# Reshaping a minibinder for a Lactobacillus bacteriocin immunity protein

We start with a helical minibinder of 63 residues, which rests its first two helices against our target, a bacteriocin immunity protein from Lactobacillus.

Here is the binder: SKYDDLEELLEYVVYQYKDEGYLSKKEAKIAARKIVKKFKRLYGDEDAEYAEYALEIALDYIN

And here is the target: MFFNKSMSKENEQFKEKLEELISDPAVKSNSALSELLSGAVKKCEKNESIRSIASSLDLQIRSHFAENELPKSVKALQLDLAKYTAFGANGVVLK

Computed backbone of the complex, before any changes:
Amino acid sequence: MFFNKSMSKENEQFKEKLEELISDPAVKSNSALSELLSGAVKKCEKNESIRSIASSLDLQIRSHFAENELPKSVKALQLDLAKYTAFGANGVVLK
Amino acid sequence: SKYDDLEELLEYVVYQYKDEGYLSKKEAKIAARKIVKKFKRLYGDEDAEYAEYALEIALDYIN
Repeated sequence: MFFNKSMSKENEQFKEKLEELISDPAVKSNSALSELLSGAVKKCEKNESIRSIASSLDLQIRSHFAENELPKSVKALQLDLAKYTAFGANGVVLK
Repeated sequence: SKYDDLEELLEYVVYQYKDEGYLSKKEAKIAARKIVKKFKRLYGDEDAEYAEYALEIALDYIN
């Protein structure tokens, strides 16, 4: 209890983007996809590293869905995840 | 659009290299190539020619 930490600003912003996607009817109608995105929201709330969340989410989506099965909004998300996974650990995302 | 999204990511890479100095030239080229590879995986062959053209432009700005 001593060191409760609020969710980071980056995790909050990423969570908001994920929640917008979950509200997309094309996502809501796909329970497996909704569950993957909701799982990522919970990781944001636990203040897990965005790089870890993005890497895991990208892999989970690729493992369960072919690209042509994805709504346009989720394809756009997957491309955007590259800003967390294409730059390595050199701090580009936040610095 | 998907094309706008690609362009914004590539512009971000160039910005991180030229204006912010957070990326080396080598790192910026690697990032640009990874982004284009991912775009081609997501959207397929019909958009590959555009993606390669966008990559060439980004690499010219990095060089």

The binder's Y12, V13, L23 and A31 gather around target F87, while its L9, F39 and L42 cover target L79. Binder K38 and R41 both form salt bridges with target D58.

Every structure and binding outcome here comes from prediction, and nothing has been measured. Each variant is built on the best design so far, which we call the template.

## Y12->L/Y15->E/E20->Y/R41->W

This variant is a keeper, predicted to bind far better. Binder R41 pairs with target D58 and E67, but sits near the target's positive R62. Tryptophan gives up those salt bridges and lies against R62, E67 and L70, plausibly relieving repulsion while burying more surface.

Leucine at binder position 12 keeps target F87 and adds V92. Positions 15 and 20 make no lasting contact before or after. We cannot divide the credit, and all four changes enter the template.

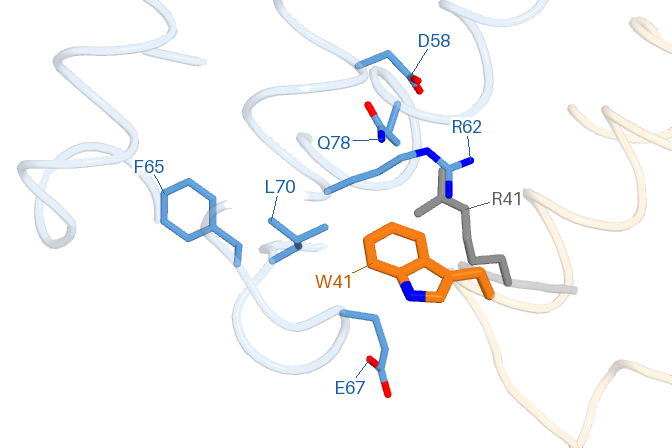
R41->W beside target D58, R62, E67 and L70, with the old side chain gray, the new one orange and target residues blue. Each close-up shows one of several predicted models, with close polar atoms joined by dashes; the text goes by what most predictions agree on, which may be fewer bonds.

## L12->D/K34->H/F39->I

Assuming the binder acquires these changes, we expect a far less stable complex. Template L12 touches target F87 and V92, K34 touches target A86, and F39 touches target L79. The variant cannot be placed reliably, so its contacts are unknown. Burying a charged aspartate among nonpolar groups is one likely cost.

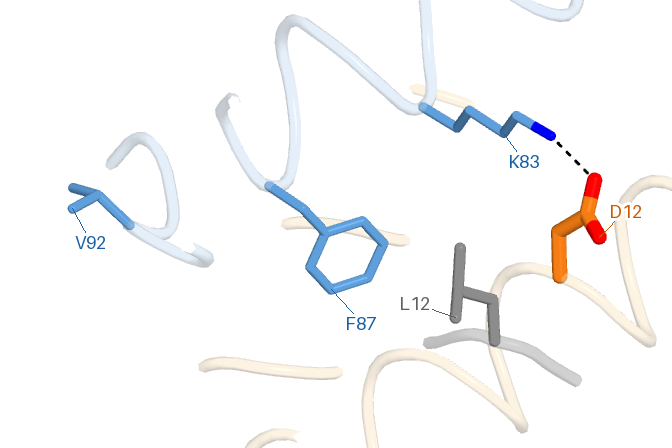
L12->D beside target K83, F87 and V92.

## L6->Y/L9->Y/I35->V

These changes greatly weaken predicted binding and leave the binder's position uncertain. In the template, L9 rests on target L79, L6 grazes it, and I35 meets target F87. The tyrosines may crowd this patch, while the shorter valine may leave a gap.

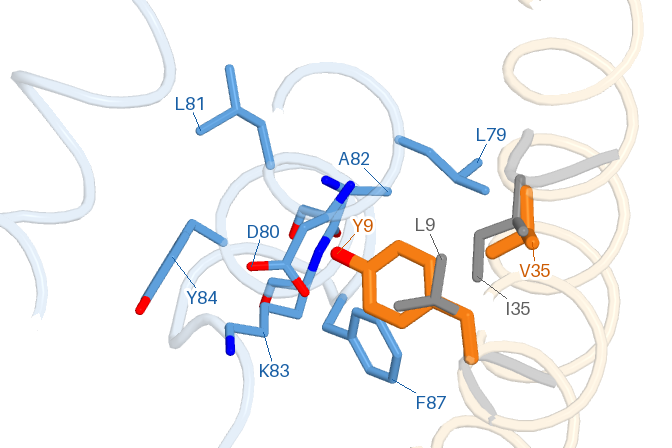
L9->Y/I35->V overlaid on the template's pose, near target L79, K83 and F87.

## Q16->Y/I35->A/K38->R

We drop this variant, which is modelled to bind far worse, with no dependable arrangement. Template Q16 and K38 hydrogen-bond to the target backbone at V93 and Q78, respectively. Larger replacements may spoil that geometry, even though arginine keeps the charge. Alanine also removes most of a side chain touching target F87.

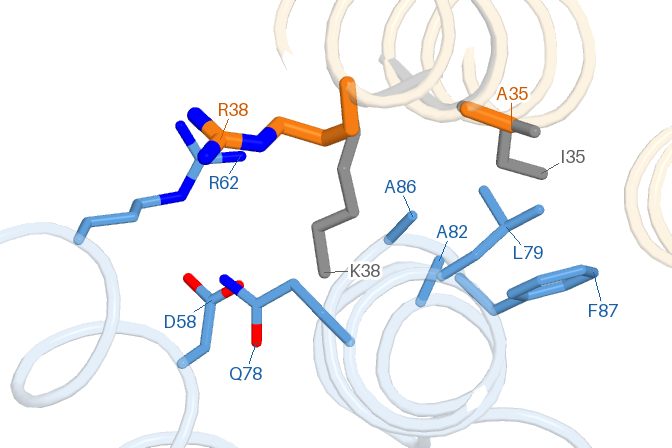
I35->A/K38->R overlaid on the template's pose, near target D58, Q78 and F87.

## L12->Y/Y20->Q/W41->R

With these changes, the computed complex is far less stable. Binder R41 regains its salt bridges to target D58 and E67, but again faces R62 and loses L70. Binder Y12 keeps target F87 but loses V92, and binder Q16 loses its packing against both. Position 20 stays unengaged. The salt bridges apparently cannot repay the lost packing.

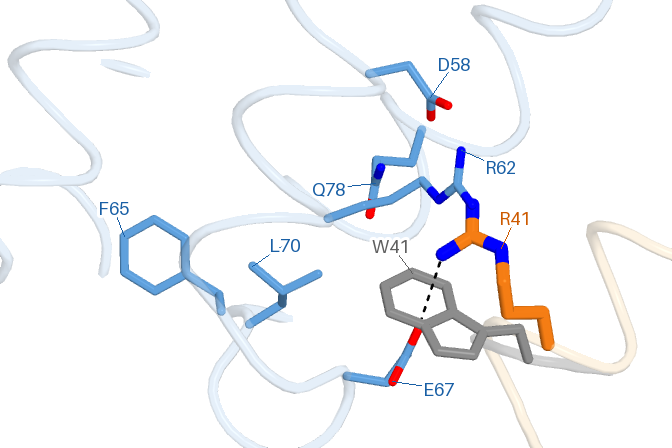
W41->R among target D58, R62, E67 and L70.

## Q16->N/E46->K/D60->K

These changes strengthen predicted binding, and all three join the template. The shorter asparagine keeps glutamine's contacts with target F87 and V92 and its hydrogen bond to the V93 backbone. Nearby, binder Y22 gains target V92, and binder L12 shifts from V92 to L94.

Neither new lysine steadily touches the target, though together they make the binder more positive. The gain could reflect local fit, overall charge or both.

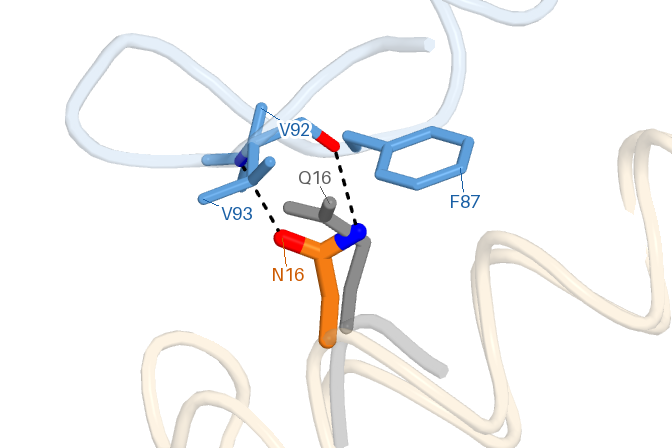
Q16->N beside target F87, V92 and V93.

## L9->S/L12->M/A31->V/I35->N

This variant is one to drop, with far worse predicted binding and no trustworthy placement. Template L9 meets target L79 and K83, and L12 meets target F87 and L94. Binder I35 rests against target A86, which A31 only brushes. Polar serine and asparagine may suit these packing positions poorly.

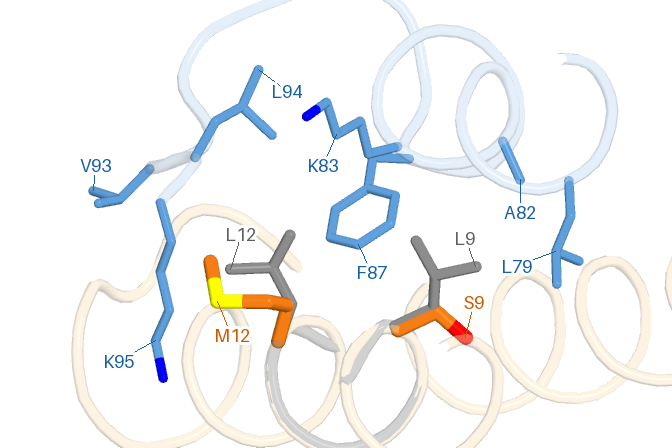
L9->S/L12->M overlaid on the template's pose, near target L79, K83, F87 and L94.

## E15->F/K38->Q/F39->V/L42->M

If the binder takes these changes, we expect a far less stable complex, and its geometry is unresolved. Template K38, F39 and L42 all touch target L79, while E15 has no regular partner. Glutamine cannot keep the salt bridge to target D58, and valine may fall short of L79.

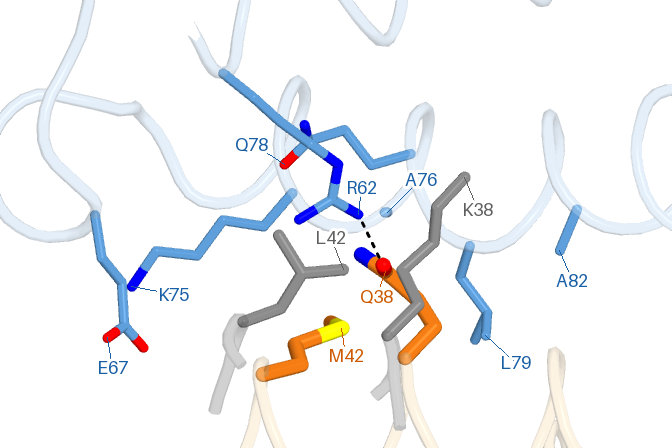
K38->Q/L42->M near target K75, Q78 and L79.

## L12->Y/N16->Q/Y20->E/W41->R

Restoring these four starting residues sharply weakens modelled binding, and no clear docking emerges. In this template, Y20 leans on target V93 and W41 on target E67 and L70. Replacing both rings with charged groups probably sacrifices nonpolar contact, although the other two changes may contribute.

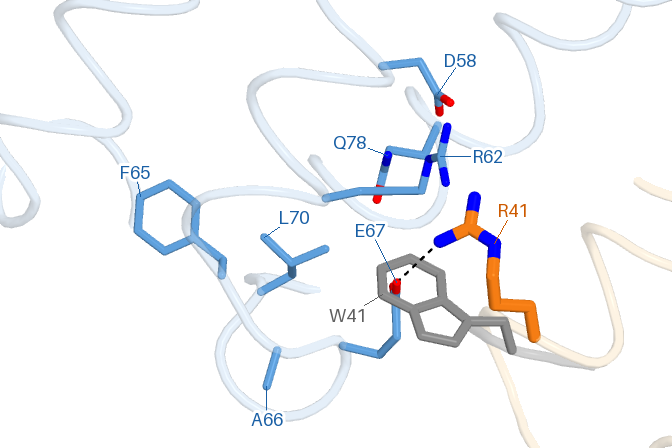
W41->R near target R62, E67 and L70.

## E15->L/Y22->Q/L23->M/F39->M

We discard this variant, as it is predicted to bind far worse. At binder position 22, glutamine keeps target V92 but loses V93. Binder M23 keeps target F87 and adds V92, while position 15 remains unengaged. Binder M39 still reaches target L79, but K38 no longer does. These modest shifts do not fully explain so large a loss.

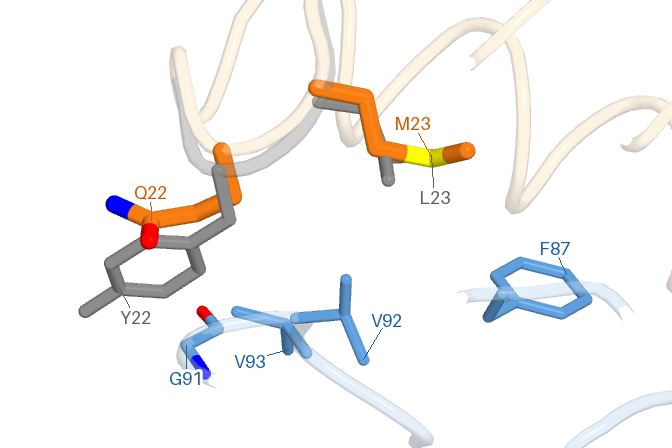
Y22->Q/L23->M beside target F87, V92 and V93.

## L6->T/L12->Q/V13->F/L23->I

Given these changes, the predicted complex is far less stable and has no settled orientation. Template L12, V13 and L23 surround target F87, while L6 only skims target L79. Altering polarity, bulk and branching around one ring may wreck the fit.

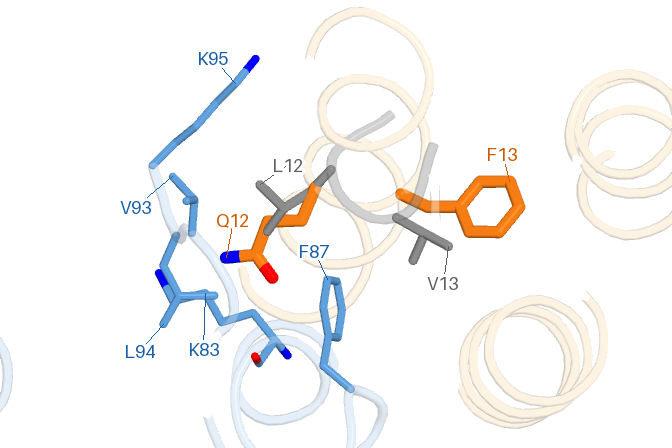
L12->Q/V13->F overlaid on the template's pose, near target F87 and L94.

## E8->D/L12->Y/N16->Q/W41->R

This combination greatly weakens computed binding, leaving no reliable contacts to inspect. Template E8 has no steady target partner, so suspicion falls on losing L12 and N16 beside target F87, and W41 beside target L70.

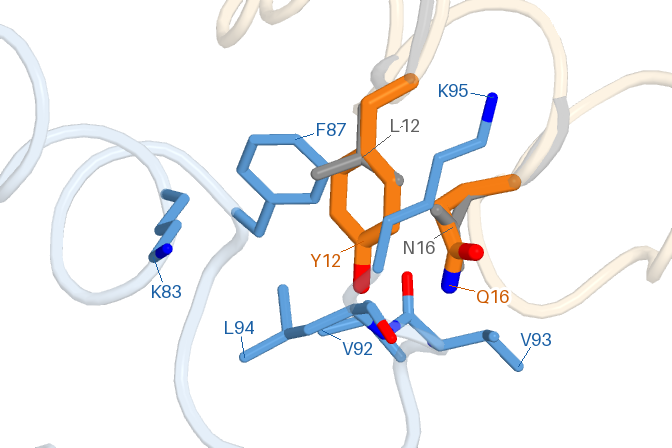
L12->Y/N16->Q overlaid on the template's pose, near target F87, V92 and L94.

## E15->Y/N16->Q/Y20->L/I62->V

This variant is predicted to bind worse, so we drop it. Binder Q16 keeps target F87 but loses V92 and the V93 backbone bond. Binder L20 lets go of target V93, and Y22 loses target V92. Binder positions 15 and 62 stay unengaged. Glutamine makes that backbone bond in an earlier template, so its fit seems to depend on its neighbours.

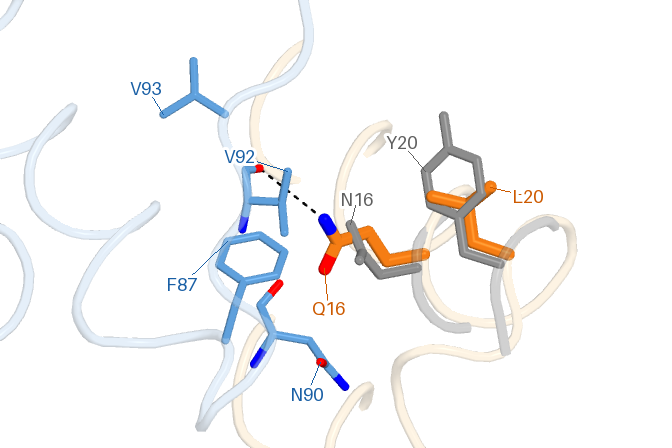
N16->Q/Y20->L beside target F87, V92 and V93.

## L12->Y/E15->Y/N16->Q/W41->R

Assuming these changes, we expect a far less stable complex, with the binder's placement in doubt. Template E15 makes no lasting contact. The likelier cause is again the trio at binder positions 12, 16 and 41, which puts contacts with target L94, V93 and L70 at risk.

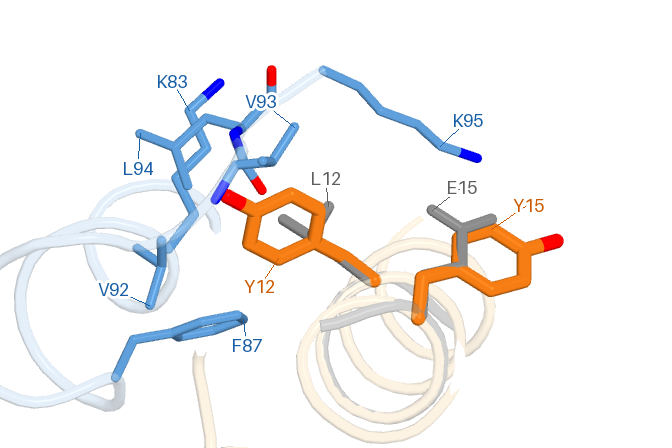
L12->Y/E15->Y overlaid on the template's pose, near target F87, L94 and K95.

## L12->Y/N16->Q/Y20->N/W41->R

These changes severely weaken predicted binding, and no convincing arrangement appears. The same trio now comes with loss of the binder ring that covers target V93. Its poor showing with different companions implicates the trio without singling out a member.

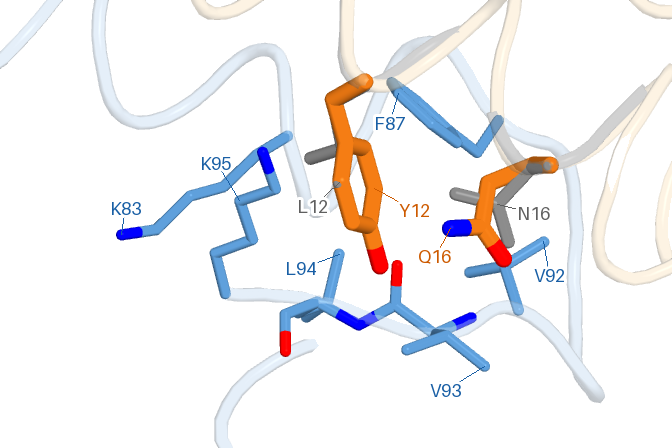
L12->Y/N16->Q overlaid on the template's pose, beside target F87, V93 and L94.

## L9->F/N16->I/A31->V/K38->L

We set this variant aside, since it is predicted to bind far worse and cannot be positioned with any certainty. Template K38 pairs with target D58 and hydrogen-bonds to the Q78 backbone, while template N16 bonds to the target backbone at V93. Leucine and isoleucine side chains can make none of these polar links, which may account for the loss. Added bulk at binder position 9, against target L79 and K83, and at 31, beside target A86, could also contribute.

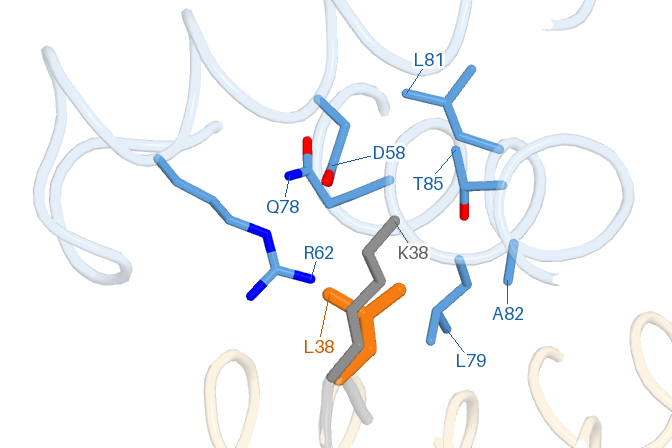
K38->L near target D58, Q78 and L79.

## Y12->L/Y15->E/Q16->N/E20->Y/R41->W/E46->K/D60->K

Together, the changes we carry forward give our best design: SKYDDLEELLELVVENYKDYGYLSKKEAKIAARKIVKKFKWLYGDKDAEYAEYALEIALKYIN

Its interface is confidently modelled, and it is predicted to bind far better than the start.

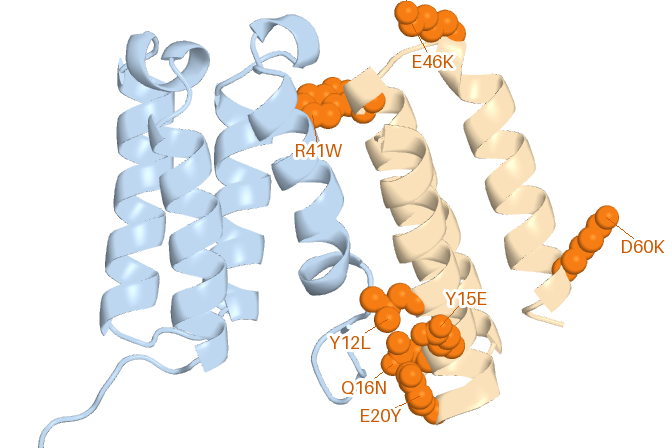
The whole final complex, with the target pale blue, the binder pale orange and side chains that differ from the start as orange spheres.

So what does this target want? Around its F87 and V92 to L94, the predictions favor aliphatic binder residues at 12, 13 and 23, a short amide at 16 to reach the backbone, and tyrosines at 20 and 22. Along the target helix bearing L79 and A86, they favor the binder's hydrophobic L9, I35, F39 and L42, with lysine at 38 reaching target D58. Beside target E67 and L70, they favor tryptophan at binder position 41.

They argue against arginine at 41, small polar or charged groups at 9, 12 and 35, and extra bulk at 9, 12 and 13. Because every variant combines several changes, each of these preferences remains an inference.